Biochemist: The target is the ribonuclease VapC from Streptosporangiaceae: MPCDSGPLIATFDPGDRFHARCTRLLMTWPGRLVIPEPVLGETCNFLRNNVRKGAELEAALLEAVTAHEGDFVVVGPTAEDRQRASQLVRRLVTAPMGYVDATVLAMAERLSITDVATTDAKFVGLAHGVSRITPLAWPFQEYAGWPAQRARIT

The starting design is a 66-residue minibinder: SNKPKLKLIVKSIMFYDGKSVKTAMKMVKELTKLIDKGDEKKLAKEFLKLAKKYSPAVYEEFKKLQ

Predicted starting complex, target first:
Amino acid sequence: MPCDSGPLIATFDPGDRFHARCTRLLMTWPGRLVIPEPVLGETCNFLRNNVRKGAELEAALLEAVTAHEGDFVVVGPTAEDRQRASQLVRRLVTAPMGYVDATVLAMAERLSITDVATTDAKFVGLAHGVSRITPLAWPFQEYAGWPAQRARIT
Amino acid sequence: SNKPKLKLIVKSIMFYDGKSVKTAMKMVKELTKLIDKGDEKKLAKEFLKLAKKYSPAVYEEFKKLQ
């Protein structure tokens, strides 16, 4: 399941209002978490600047995403993803959707992934207006079991 | 493997409580040994103990799964 920065930041920042729920969801998620490369950069920057011992957590996150057979997969955008992200940002220039969010949508569209984990309800609403991808509000899932047990939050 | 997720979550919780890198690494090593042994029941028990001590909100969320 691809994610934006919200679920990662919430999990690794105990001060976040969604920390406990995102921690449960991350720990119980049966598959790999797909991290778009711009999301990794945004998450690392947040940890270093905003979280207690954030530089150590940044180092640990980078070790985790480079580990063989790990829980995380980092995926870089293509030139086509950047072109699509440019169109999305231009179309939504007055909305709270920046380059990283637009890149997440572009990559999900190209990879035919229909769900994106997010903590941002505005991202969900904006994505619905411009894309067939239906981002999930991760902290509102009542059951963090296998995807077959809970496919979507209504 | 849950080792990378567990290491990050344990460090995050313990650093927020003001624990040192050394203390957090000791706990990470203890819990990851349980992953290596495949002792999922003991891992869940020890993680709940950690959460009860350092992060009540996380404890309550994981307790609901029990």
């Amino acid at each position: 399941m691809p994610c934006d920065s919200g679920p990662l930041i919430a999990t690794f920042d105990p001060g976040d209002r969604f920390h406990a729920r995102c921690t449960r969801l991350l720990m119980t998620w049966p598959g790999r978490l797909v991290i778009p490369e711009p999301v990794l950069g945004e998450t690392c920057n947040f940890l270093r600047n905003n979280v207690r011992k954030g530089a150590e957590l940044e180092a640990a996150l980078l070790e985790a995403v480079t580990a063989h057979e790990g829980d995380f997969v980092v995926v870089g955008p293509t030139a086509e993803d950047r072109q699509r992200a440019s169109q999305l940002v231009r179309r939504l220039v007055t909305a709270p959707m920046g380059y990283v969010d637009a890149t997440v949508l572009a990559m999900a569209e190209r990879l035919s992934i229909t769900d994106v984990a997010t903590t941002d309800a505005k991202f969900v609403g904006l994505a619905h207006g411009v894309s067939r991808i239906t981002p999930l509000a991760w902290p509102f899932q009542e059951y963090a079991g296998w995807p077959a047990q809970r496919a979507r939050i209504t | 493997s849950n080792k990378p997720k567990l290491k990050l979550i344990v460090k995050s919780i313990m650093f927020y409580d003001g624990k040192s890198v050394k203390t957090a690494m000791k706990m990470v090593k203890e819990l990851t040994k349980l992953i290596d042994k495949g002792d999922e029941k003991k891992l869940a028990k020890e993680f709940l103990k950690l959460a009860k001590k350092y992060s009540p909100a996380v404890y309550e969320e994981f307790k609901k799964l029990q």

Where does it sit?

Structural biologist: Binder helices 1 and 4 cover a hydrophobic target patch including F12, L26, M27 and L57, bordered by charged residues such as R24 and D71. These structures and outcomes are predictions, with no binding measurements behind them.

Biochemist: What does E61->Q do in binder helix 4?

Structural biologist: E61 lies against target A20, R21 and R24, forming salt bridges with the arginines. The replacement is predicted to impair binding severely, and no reliable pose emerges. Glutamine is similar in size but neutral, so the charge probably matters.

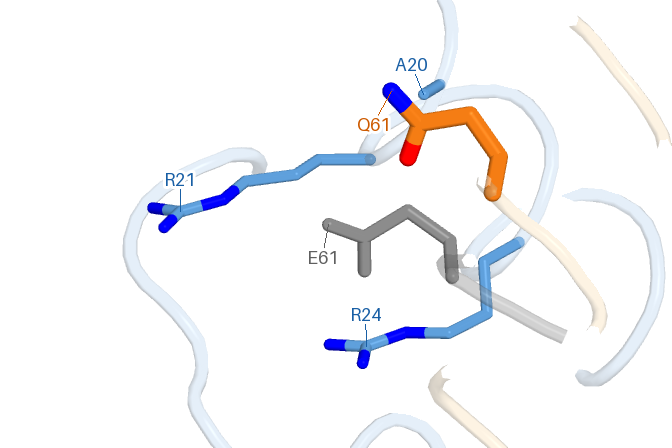
E61->Q overlaid on the earlier pose near A20, R21 and R24, with the old side chain gray, the new orange and target residues blue. Only one of the repeated predictions is pictured each time, with dashes for its possible hydrogen bonds; the text goes by what most predictions agree on, which may be fewer bonds.

Biochemist: And Y16->F, in helix 1?

Structural biologist: Y16 rests on target P14. This design is a far poorer predicted binder, with uncertain placement. Only a hydroxyl is removed, so a polar tip may help here, though tyrosine's contacts don't show why.

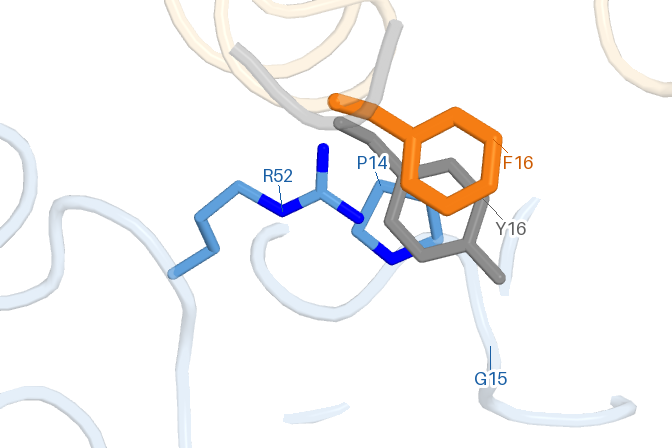
Y16->F beside target P14, G15 and R52.

Biochemist: What about K5->V, in the same helix?

Structural biologist: K5 hydrogen-bonds to the backbone of target L26 and W29, bonds to D71 through its own backbone, and touches F72. Valine underperforms in silico and yields no dependable pose. It presumably misses lysine's reach and its amine, which can donate hydrogen bonds to backbone carbonyls.

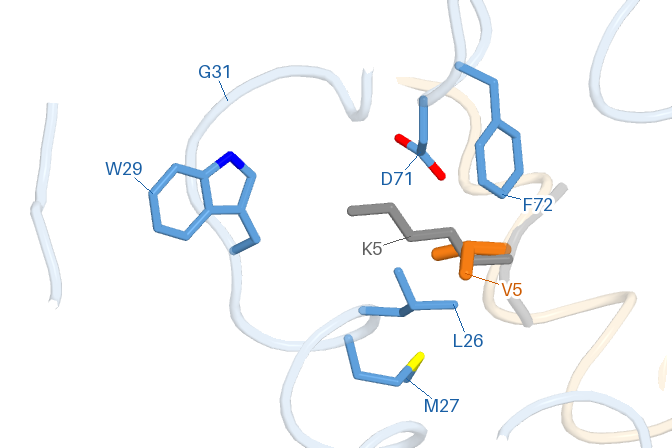
K5->V near target L26, W29, D71 and F72.

Biochemist: Suppose L8->I, F15->V and V58->A come together.

Structural biologist: In helix 1, L8 contacts target F12, A60 and L61, while F15 meets K53, E56 and L57. V58, in helix 4, touches H19 and T23. The design is expected to be a much weaker binder, and its position is unresolved. Smaller or differently branched side chains may loosen the packing, but their effects can't be separated.

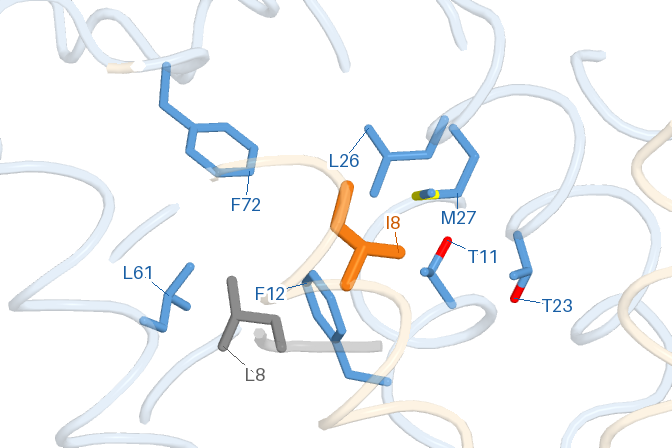
L8->I overlaid on the earlier pose near target F12, L61 and F72.

Biochemist: How about I9->K, S12->K and F62->G?

Structural biologist: I9 sits against target T23, L26 and M27, S12 against F12, and F62 against T23, R24 and M27. The combination is predicted to bind far more weakly, with no trustworthy pose. Plausibly, the lysines push charge into a hydrophobic patch, while glycine removes a ring and destabilizes helix 4.

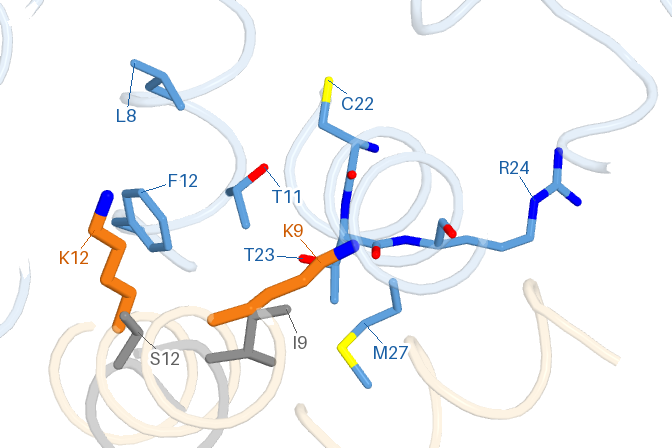
I9->K and S12->K overlaid on the earlier pose near target F12, T23 and M27.

Biochemist: What happens with Y16->Q?

Structural biologist: This replaces the tyrosine lying on target P14. The design outperforms the start in silico and becomes the incumbent. Q16 keeps P14 and adds a backbone-mediated hydrogen bond with R52. Elsewhere, binder L8 reaches target A64, and binder K11 forms a salt bridge with E63. Considering phenylalanine's result too, polarity seems more useful here than a ring.

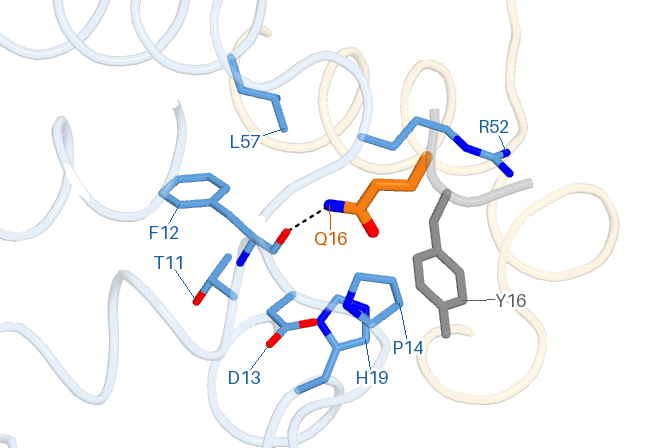
Y16->Q near target P14 and R52.

Biochemist: On that background, what do N2->M, P4->W and S55->D do?

Structural biologist: Loop residues N2 and S55 only graze target D71 and H19, respectively. P4, in helix 1, contacts A64, A67 and D71. Together the replacements are predicted to improve binding, so all join Q16 in the incumbent. M2 lies on M27, D55 hydrogen-bonds to H19, and W4 covers E63, A64 and A67 while its backbone bonds to D71. Binder K11 loses its salt bridge. Broader packing and the polar bonds probably help, though no single replacement can take credit.

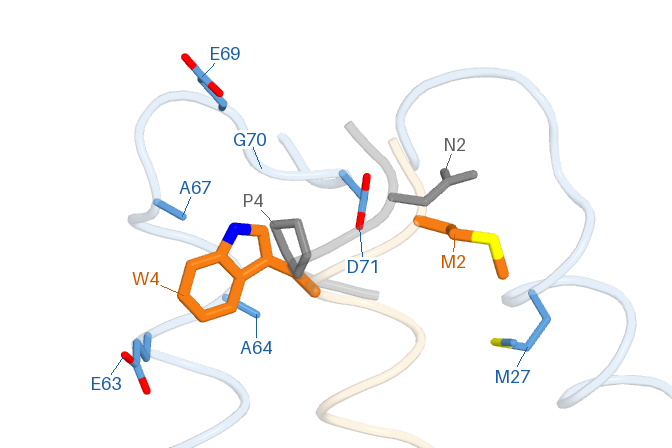
P4->W and N2->M near target M27, E63, A64, A67 and D71.

Biochemist: And K11->L, E30->K and E40->D?

Structural biologist: K11 now just brushes target L57 and A60. E30 and E40, in helices 2 and 3, have no lasting target partners. Predicted binding is about the same, so the incumbent stays. L11 remains peripheral, K30 makes no steady contact, and D40 touches target T154. A salt bridge from binder K7 to target E63 may offset hydrogen bonds lost at binder W4 and K5.

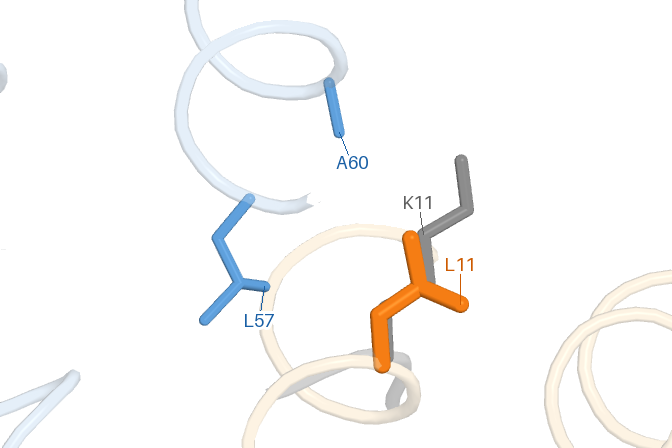
K11->L beside target L57 and A60.

Biochemist: What does V58->A do alone?

Structural biologist: Valine fits against target H19 and T23. With alanine, the design is a poorer predicted binder. A58 scarcely reaches A20 and T23, and binder W4, K5 and L6 also lose contacts. Valine's extra bulk apparently helps seat the binder.

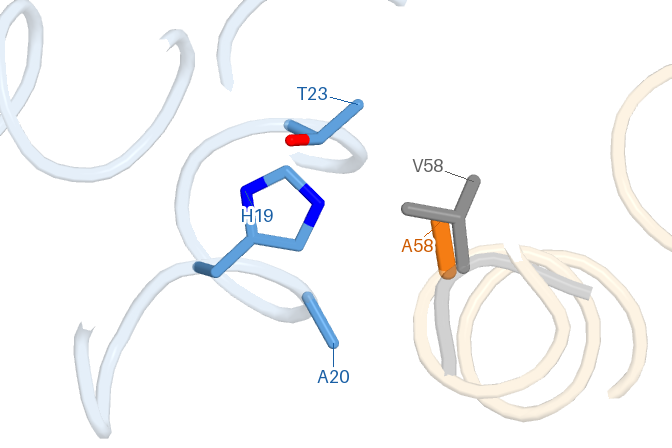
V58->A near target H19, A20 and T23.

Biochemist: And E40->D alone?

Structural biologist: E40 has no regular contact with the target. The design performs comparably in silico and isn't carried forward. D40 also stays clear, so shortening it while keeping its charge probably matters little.

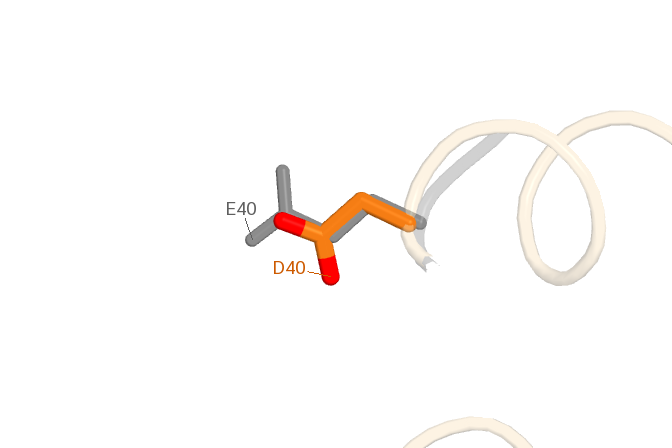
E40->D, with no target residue close enough to draw.

Biochemist: What about K11->M, F47->S and D55->Q?

Structural biologist: K11 skims target L57 and A60, F47 in helix 3 now contacts M27, and D55 bonds to H19. This design underperforms badly in silico. M11 settles onto L57 and A60, but S47 loses M27, and Q55 touches H19 without the hydrogen bond. Binder W4 and K5 lose bonds too. Those losses likely outweigh the added packing, and removing F47 may also disturb the fold.

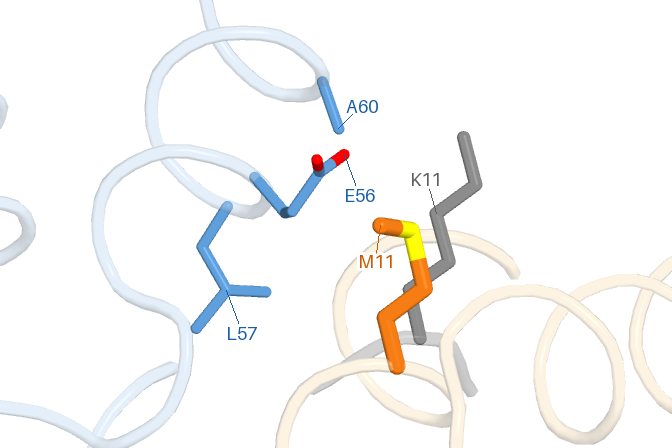
K11->M beside target E56, L57 and A60.

Biochemist: How do K19->E, F47->Y and E61->N fare?

Structural biologist: Loop residue K19 lightly touches target K53, F47 meets M27, and E61 pairs with R24. The expectation is a far weaker binder, with no convincing placement. Losing the charge at 61 could suffice, judging by glutamine there, but the other replacements may contribute.

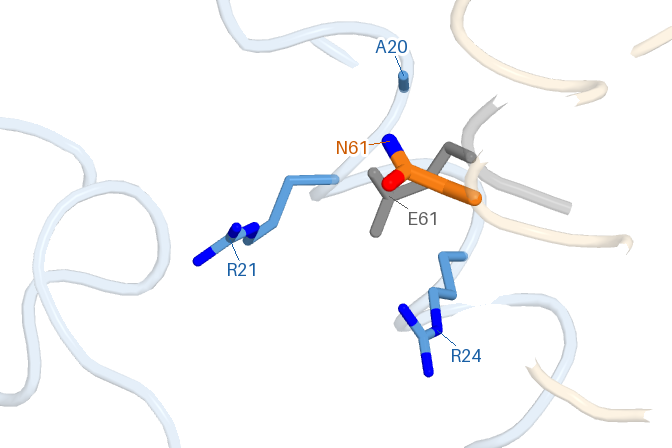
E61->N near target A20, R21 and R24.

Biochemist: And S1->Y, G18->W and K19->W?

Structural biologist: These loop residues make only glancing contacts: S1 with target E69 and D71, G18 with R52, and K19 with K53. The set is predicted to impair binding greatly. Y1 reaches G31 and R32, W18 lies on R52, and W19's backbone bonds to K53. However, binder Q16 loses R52, and S12 loses L57. The bulky rings may displace more useful contacts, or the loop may need glycine's flexibility.

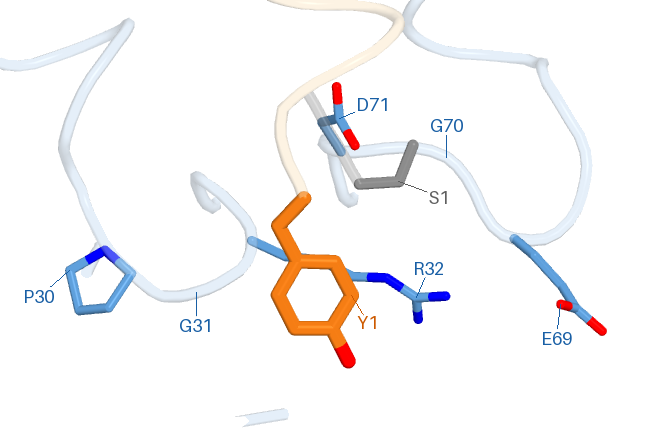
S1->Y near target G31, R32, E69 and D71.

Biochemist: What follows from F15->L, E61->K and F62->M?

Structural biologist: F15 spans target K53, E56 and L57, E61 pairs with R24, and F62 covers T23, R24 and M27. The design is predicted to bind much more weakly, and its pose is uncertain. Lysine probably repels the target's arginines, while losing the rings may reduce packing.

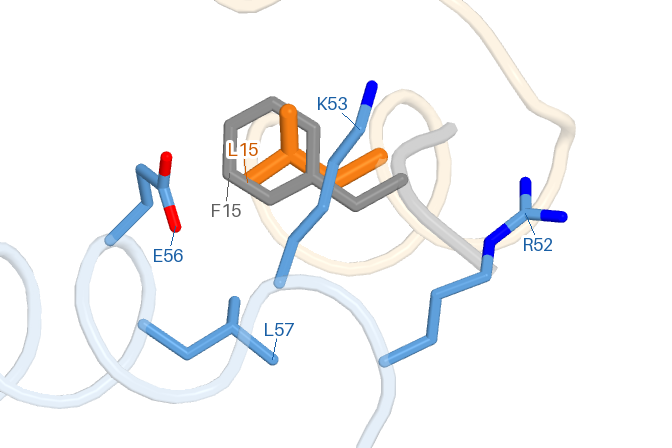
F15->L near target K53, E56 and L57.

Biochemist: Consider W4->F, K5->F and D55->N.

Structural biologist: W4 covers target E63, A64 and A67, K5 bonds to the backbone of L26, W29 and now G31, and D55 bonds to H19. In silico, the design underperforms by a wide margin. F4 keeps A64 and A67 but loses E63 and the D71 bond, while N55 still bonds to H19. F5 contacts L26, M27, D71 and F72, yet cannot supply lysine's side-chain hydrogen bonds. That loss is a plausible cause, consistent with valine at 5, though it isn't isolated here.

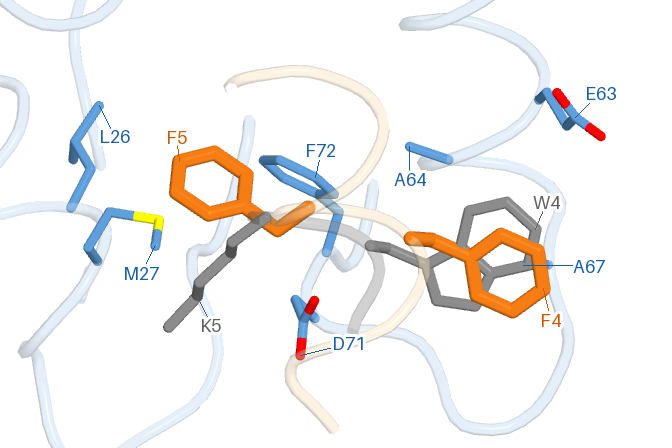
K5->F and W4->F near target L26, M27, A64, D71 and F72.

Biochemist: And M2->N, W4->Q and E61->H?

Structural biologist: M2 rests on target M27, W4 on E63, A64 and A67, and E61 pairs with R24. This is a much poorer predicted binder. N2 hydrogen-bonds to M27's backbone, Q4 to D71 and H61 to T23, but the R24 salt bridge disappears, as do the target contacts of binder D55 and V58. The new hydrogen bonds seemingly cannot repay the lost charge pairing and packing.

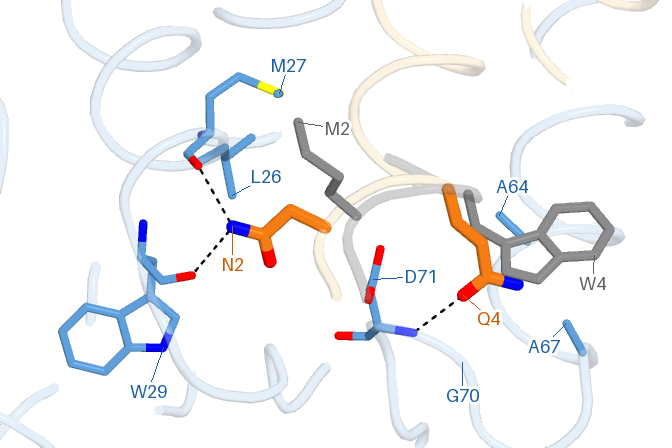
W4->Q and M2->N near target M27, A64, G70 and D71.

Biochemist: Which design is best overall?

Structural biologist: The incumbent carrying N2->M, P4->W, Y16->Q and S55->D. It has a confidently modelled interface and is predicted to bind far more tightly than the start: SMKWKLKLIVKSIMFQDGKSVKTAMKMVKELTKLIDKGDEKKLAKEFLKLAKKYDPAVYEEFKKLQ

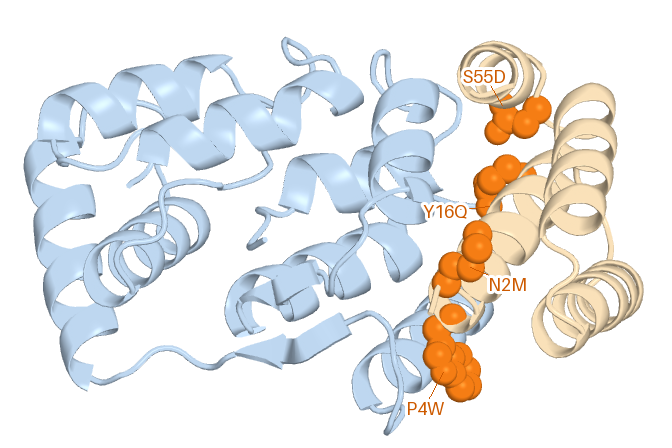
The final complex, with the target pale blue, the binder pale orange and side chains that differ from the start as orange spheres.

Biochemist: So what does this target want?

Structural biologist: The predictions favor an acidic binder residue at 61 facing target R24, lysine at 5 reaching the backbone of L26, W29 and G31, glutamine at 16 beside P14 and R52, and valine over alanine at 58. Each has support from a single replacement. Grouped replacements suggest keeping hydrophobic L8, I9, F15, F47 and F62 and a small residue at 12, alongside M2, W4 and D55. They also argue against charge in the hydrophobic center and bulky rings at 1, 18 and 19. Above all, the predictions discourage neutralizing E61 or stripping the polar groups from positions 5 and 16.